# Shaping a nanobody against a transposase HTH domain

The target is a transposase IS30-like helix-turn-helix (HTH) domain-containing protein from Clostridia, and the sequence shown may be just one domain of it.

Target sequence: MELEELYGKGSGVEQIAAKLKVHRSTVYNELKRGDTGEMDGNGRIGYSAELAQRTIIENYRRRRTAGRAK

The binder is a nanobody (VHH) of 118 residues.

Starting design: QVQLQESGGGLVQAGGSLRLSCAASGTILRFKITGWYRQAPGKERELVAGINSGGKTYYADSVKSRFTISRDNAKNTVYLQMNSLKPEDTAVYYCAAVSDYDIYDTYWGQGTQVTVSS

The site on the target combines helical residues (Y7, V13, Y28, L31 and K32) with a loop that includes D35 and runs through I45. Numbering is sequential along each chain and follows no antibody scheme.

At the start, the binder's framework Y37 lies along the target loop, hydrogen bonding to the backbone of D40 and G43. Binder K32 forms a salt bridge with target D35, and binder Y104 rests on the target's helices.

Every structure and every change in binding described here is a computed prediction that no measurement has confirmed. Each trial edits the running best and is compared with it.

## 1. I33R, G35E and Y104R

What happens when the binder takes on charges at CDR1 positions 33 and 35 and CDR3 position 104?

Prediction: The variant ranks lower and is dropped. It has no reliable modelled placement. Beforehand, I33 touched target E38, M39 and I45, G35 grazed M39, and Y104 met the helices. Charges may be hard to accommodate against these largely nonpolar surfaces, but no single edit can be blamed.

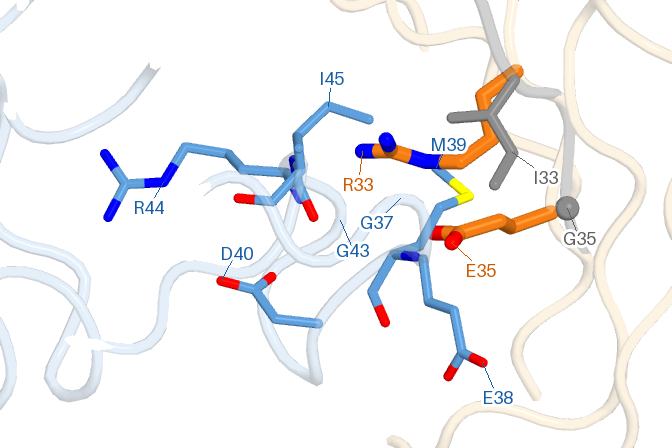
I33R and G35E laid onto the earlier pose near target E38, M39 and I45, with old side chains gray, new ones orange and target residues blue. Each close-up shows one of several predicted models, with close polar atoms joined by dashes; only those that persist from model to model count as bonds in the text.

## 2. V98A, I103F and Y104D

How does CDR3 respond to a smaller residue at 98, a ring at 103 and an acid at 104?

Prediction: The rank is about the same, so the running best stays. A98 still meets target I45, F103 leans on R44, and D104 gives up the tyrosine's helix contacts. Binder D100 and Y101 gain hydrogen bonds to target Y28 and Y7, respectively, while the salt bridge to D35 disappears. Gains and losses appear to cancel.

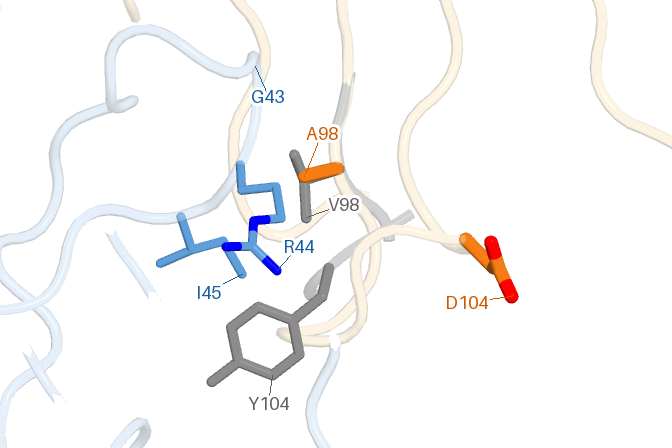
Y104D and V98A near target G43, R44 and I45, with the old binder laid onto the new pose.

## 3. A96L

What does a leucine do at the base of CDR3?

Prediction: A96L ranks lower and is set aside. The alanine only brushed target M39, and the leucine variant cannot be placed with confidence. There may be too little room here for a branched side chain.

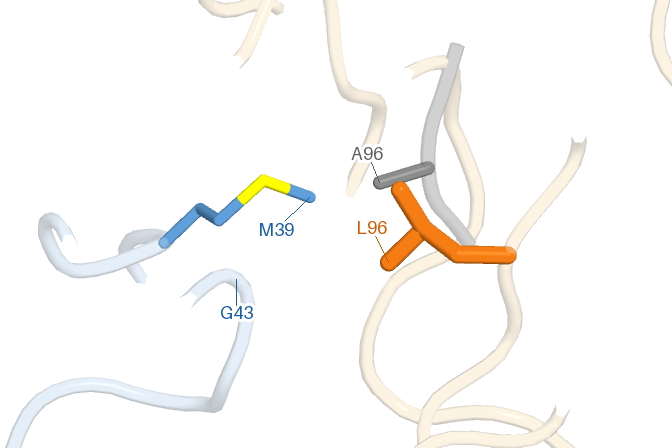
A96L beside target M39 and G43.

## 4. Y58I

Can isoleucine stand in for this CDR2 tyrosine?

Prediction: The design ranks lower, and Y58 stays. The tyrosine lay against target E38, whereas the variant has no dependable pose. A flat ring with a polar tip plausibly suits this exposed loop better than a short, branched hydrocarbon.

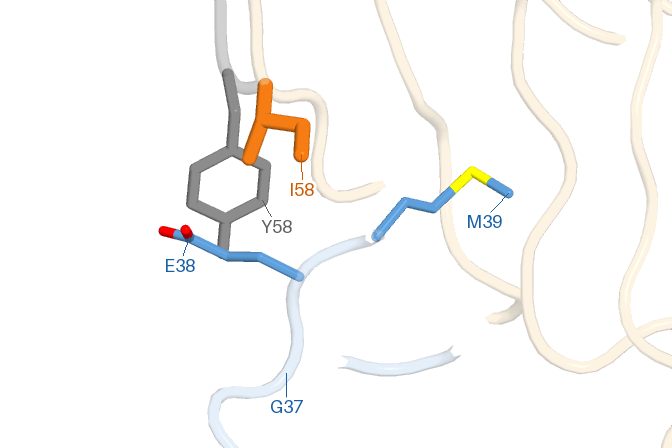
Y58I beside target G37, E38 and M39.

## 5. I33S

What follows when CDR1 trades an isoleucine for a small, polar serine?

Prediction: I33S ranks higher and becomes the running best. The isoleucine touched target E38, M39 and I45, while the serine meets only M39. Binder L47 loses contact with M39, but binder K56 gains a salt bridge with E38. Removing bulk may let the target loop settle more comfortably against the nanobody.

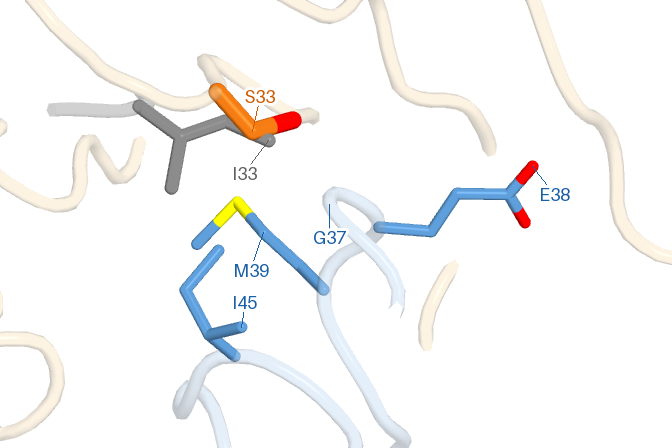
I33S among target G37, E38, M39 and I45.

## 6. T106S

Does the methyl group of this CDR3 threonine matter?

Prediction: The rank is essentially unchanged, and the edit is not kept. Serine preserves the hydrogen bond to the backbone of target G43 but no longer nestles against that residue. Binder Y37 also loses contact with target M39. In this design, a hydroxyl alone seems sufficient.

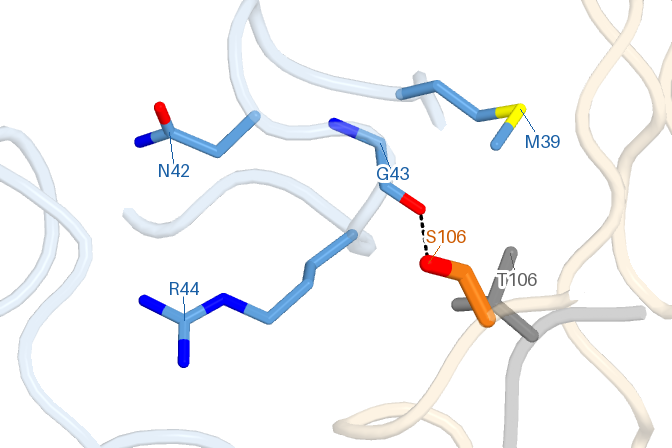
T106S near target N42, G43 and R44.

## 7. S33I, Y104D and T106A

What if isoleucine returns to CDR1 while CDR3 gains an acid and an alanine?

Prediction: This combination ranks far lower and is discarded. No trustworthy pose emerges. The edits reverse the gain of trial 5, remove the ring that met the target's helices, and delete the hydroxyl that bonded to target G43. Their shares of the loss cannot be separated.

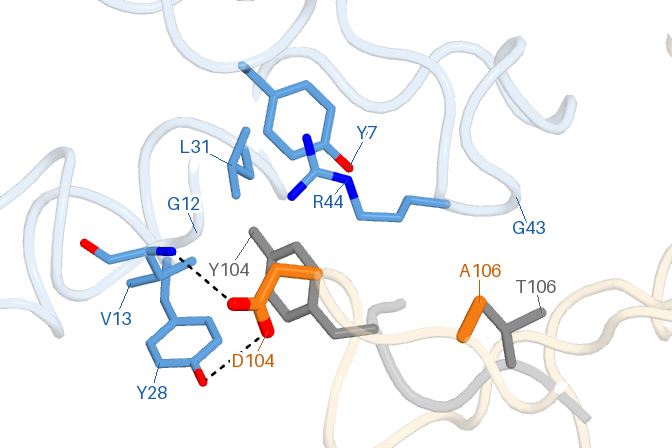
Y104D and T106A with target Y7, V13, Y28, L31 and G43.

## 8. S33I, T34V and Y104D

How do the same edits at 33 and 104 fare alongside a valine at CDR1 position 34?

Prediction: The variant ranks far lower, leaving the running best in place. Binder T34 had only skimmed target M39, and the new complex is too uncertain to read. Since T106 is intact here, the shared S33I and Y104D edits come under suspicion, although T34V may contribute.

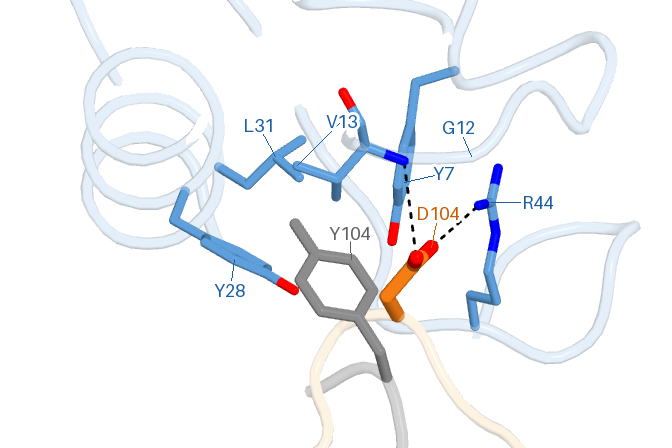
Y104D with target Y7, V13, Y28 and L31.

## 9. I103L

What comes of moving the branch point of this CDR3 side chain?

Prediction: I103L ranks about level and is not carried forward. Isoleucine rested against target I45, and leucine only grazes it. The two are equal in size and similarly hydrophobic, and this design seems to tolerate the looser fit.

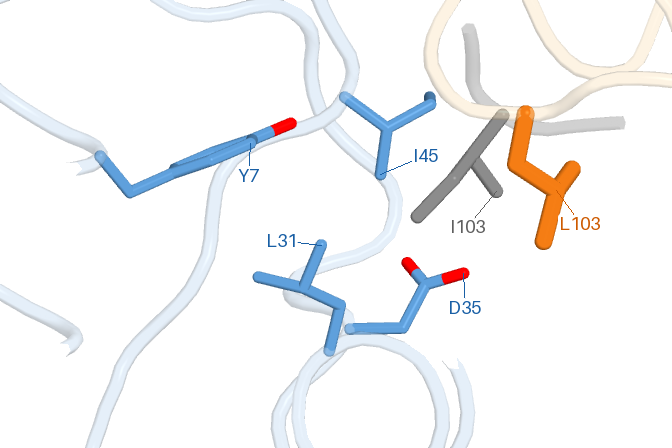
I103L near target L31, D35 and I45.

## 10. K32R

How does arginine compare with lysine in CDR1?

Prediction: Arginine ranks higher, making K32R part of the running best. Both side chains lie against target D35 and I45 and form a salt bridge with D35. Binder N52 now hydrogen bonds to the backbone of target G37. Binder Y104 leaves target Y28 for target K32 and bonds to D35, while binder V98 loses I45. Arginine's broad guanidinium group may hold the aspartate in a way that favors these shifts.

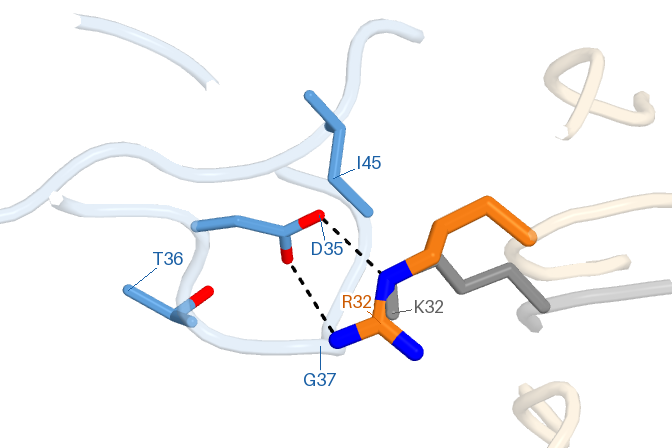
K32R beside target D35, T36, G37 and I45.

## 11. T57P, S99P and I103L

What do prolines in CDR2 and CDR3 do when combined with leucine at 103?

Prediction: Together they rank lower, and none is kept. Positions 57 and 99 make no lasting target contact before or after. Residue 103 moves from target Y28 to I45, binder Y104 returns to target Y7 and Y28, and binder N52 loses its bond to G37. Prolines restrict the backbone and could reshape the loops, but the leucine may be responsible too.

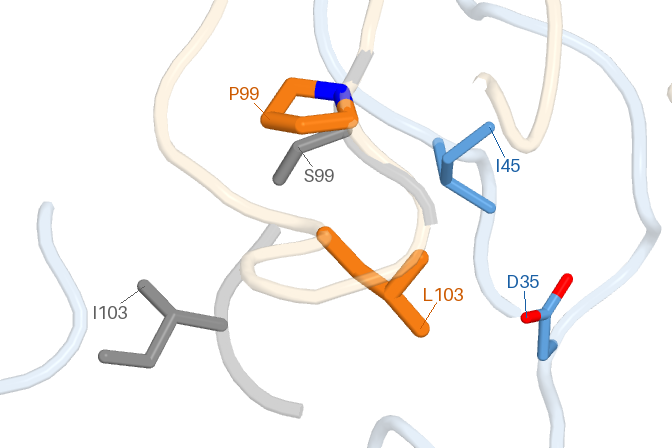
I103L and S99P near target D35 and I45, with the old binder laid onto the new pose.

## 12. T106S

How does serine at 106 fare with binder R32 present?

Prediction: This time it ranks lower, so threonine stays. The hydrogen bond to target G43 survives. However, binder R32 fits less closely against D35, Y37 loses target M39, and N52 loses target G37. An edit that was neutral earlier seems to unsettle the newer arrangement, though the local contacts do not show why.

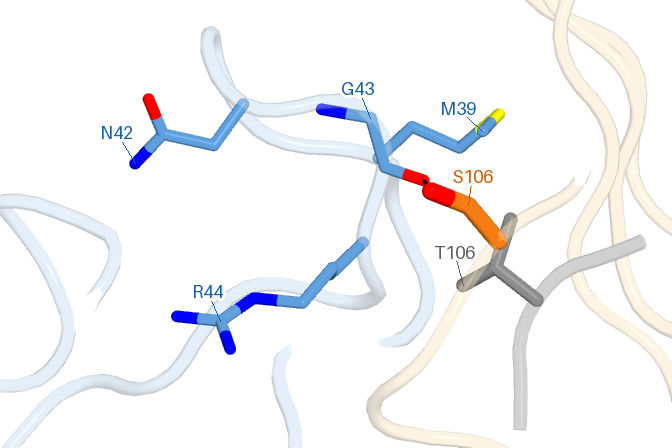
T106S with target M39, N42, G43 and R44.

## 13. I103L

What does leucine at 103 do alone in the current design?

Prediction: It ranks lower and is dropped. Isoleucine now lies against target Y28, whereas leucine merely brushes R44 and I45. Binder Y104 loses target K32 and its bond to D35, and binder N52 lets go of G37. Side-chain shape seems to matter more here than in trial 9, and this edit could explain the decline in trial 11.

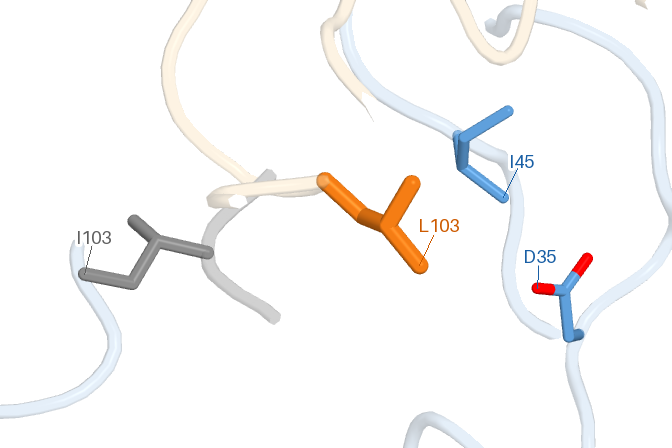
I103L near target D35 and I45, with the old binder laid onto the new pose.

## 14. Y58I

What is the effect of isoleucine at CDR2 position 58 in this background?

Prediction: The design ranks far lower, and the tyrosine is retained. Y58 both touches target E38 and hydrogen bonds to the backbone of M39. Isoleucine keeps the E38 contact but has no hydroxyl to make the bond. That loss may explain why the penalty is larger than in trial 4.

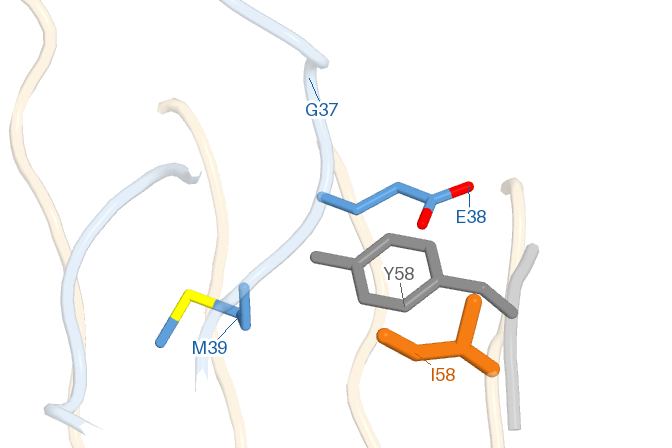
Y58I with target G37, E38 and M39.

## 15. S33I

What happens if only the original isoleucine at 33 is restored?

Prediction: S33I ranks far lower, so serine remains. The isoleucine again reaches target E38 and I45 as well as M39. Meanwhile binder R32 loosens against D35, N52 loses its bond to G37, and V98 shifts from M39 to I45. As trial 5 suggested, extra bulk here seems to come at the expense of the surrounding fit.

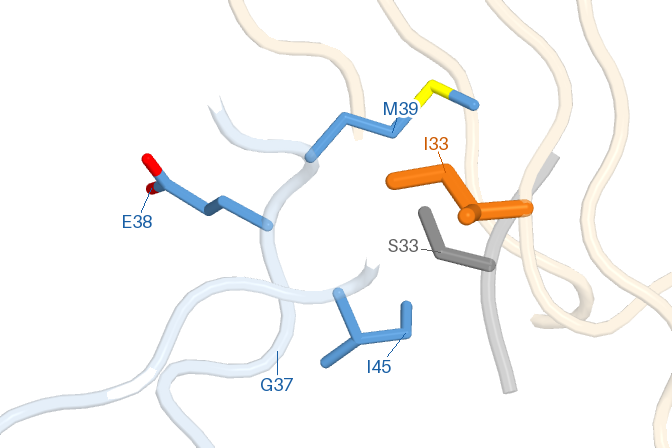
S33I beside target G37, E38, M39 and I45.

## 16. S33Y

How does an aromatic side chain fare at the same CDR1 position?

Prediction: Tyrosine ranks far lower and is rejected. The serine sat against target M39, and no credible pose is found for its replacement. Both residues carry a hydroxyl, so size is the likelier problem, in keeping with the isoleucine results.

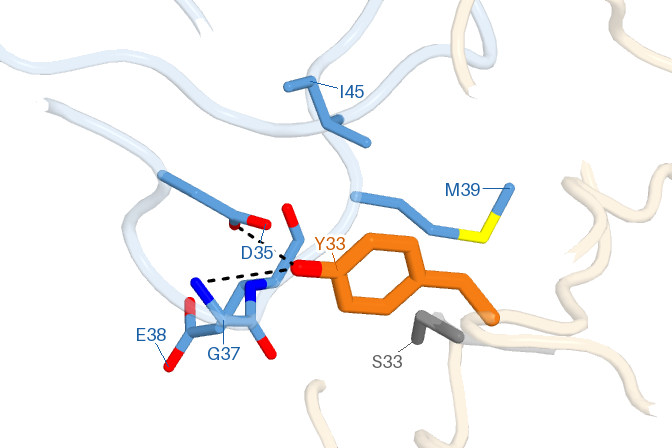
S33Y near target D35, E38, M39 and I45.

## 17. V98F, I103M and T106A

What results from a ring at 98, a flexible chain at 103 and an alanine at 106, all in CDR3?

Prediction: The trio ranks far lower, and the running best is unchanged. The variant's placement is unresolved. Previously V98 met target M39 and R44, I103 met Y28, and T106 bonded to G43. Crowding by phenylalanine and loss of the hydroxyl are both plausible causes, but neither is isolated.

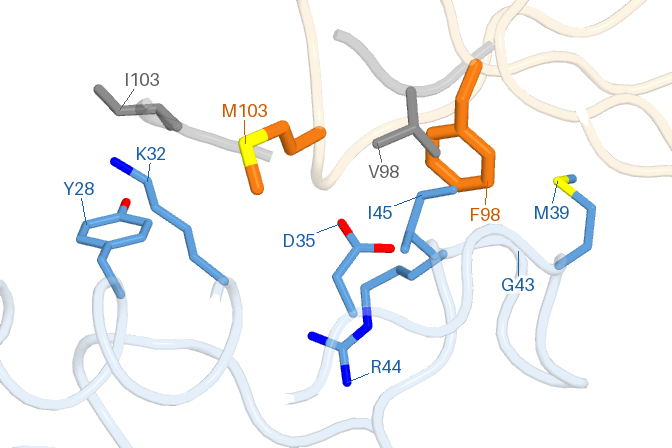
V98F and I103M among target Y28, M39, G43, R44 and I45.

## 18. L29F, D100N and Y104G

What follows from a phenylalanine in CDR1 together with an asparagine and a glycine in CDR3?

Prediction: The variant ranks higher and becomes the running best. Residue 29 stays out of steady contact with the target. N100 forms a backbone-to-backbone hydrogen bond with target I45, which D100 did not. G104 gives up the tyrosine's contacts with target L31, K32, D35 and I45, and binder Y101 lies against all of these in the new model. Binder V98 gains target G43 and I45, although N52 loses G37. Glycine's flexibility may let CDR3 rearrange, but the credit belongs to the edits as a group.

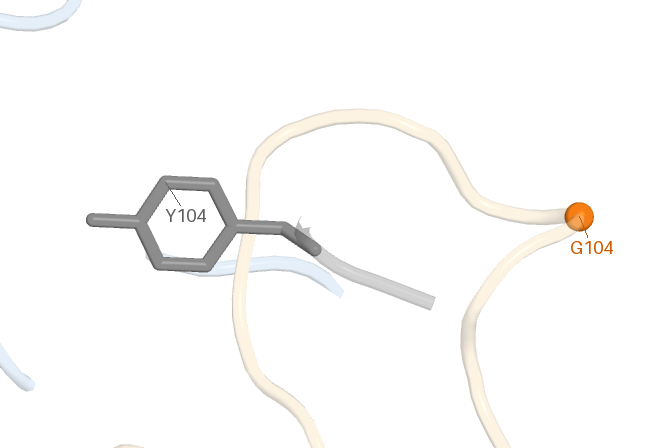
Y104G with the old binder laid onto the new pose, and no target residue close enough to be drawn.

## The resulting design

The overall best is the design from trial 18, carrying L29F, K32R, I33S, D100N and Y104G. It ranks far higher than the start, and its interface is predicted with confidence.

Final design: QVQLQESGGGLVQAGGSLRLSCAASGTIFRFRSTGWYRQAPGKERELVAGINSGGKTYYADSVKSRFTISRDNAKNTVYLQMNSLKPEDTAVYYCAAVSNYDIGDTYWGQGTQVTVSS

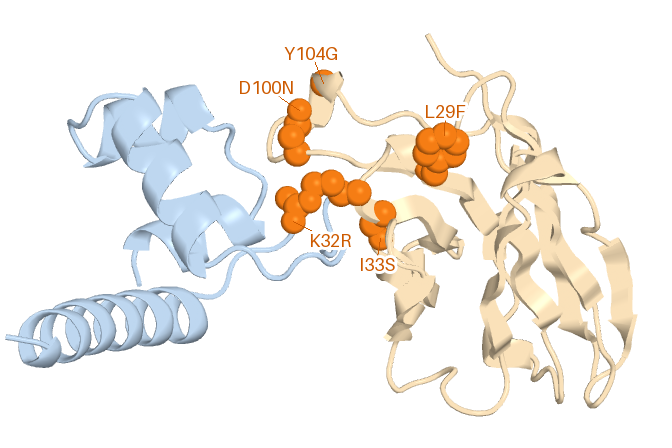
The whole final complex, with the target pale blue, the binder pale orange and side chains that differ from the start shown as orange spheres.

## What this target wants from a binder

Along the target loop, the predictions favor arginine at binder position 32 to pair with D35, a small serine at 33 against M39, and tyrosine at 58 to touch E38 and bond to the M39 backbone. Threonine at 106 is preferred for its bond to G43. Framework Y37, L47 and W108 also meet this loop, though none was varied.

In the final model's CDR3, hydrophobic V98 and I103 rest on the far end of the loop, and the backbone of N100 pairs with target I45. Aromatic Y101 covers the helical patch around target Y7, Y28, L31 and K32, while D102 hydrogen bonds to Y28. In this arrangement, position 104 needs no side chain.

The predictions disfavor bulk at 33, leucine at 96 and isoleucine at 58. They also argue against assuming that conservative swaps are harmless, since T106S and I103L are neutral before K32R and rank lower after it.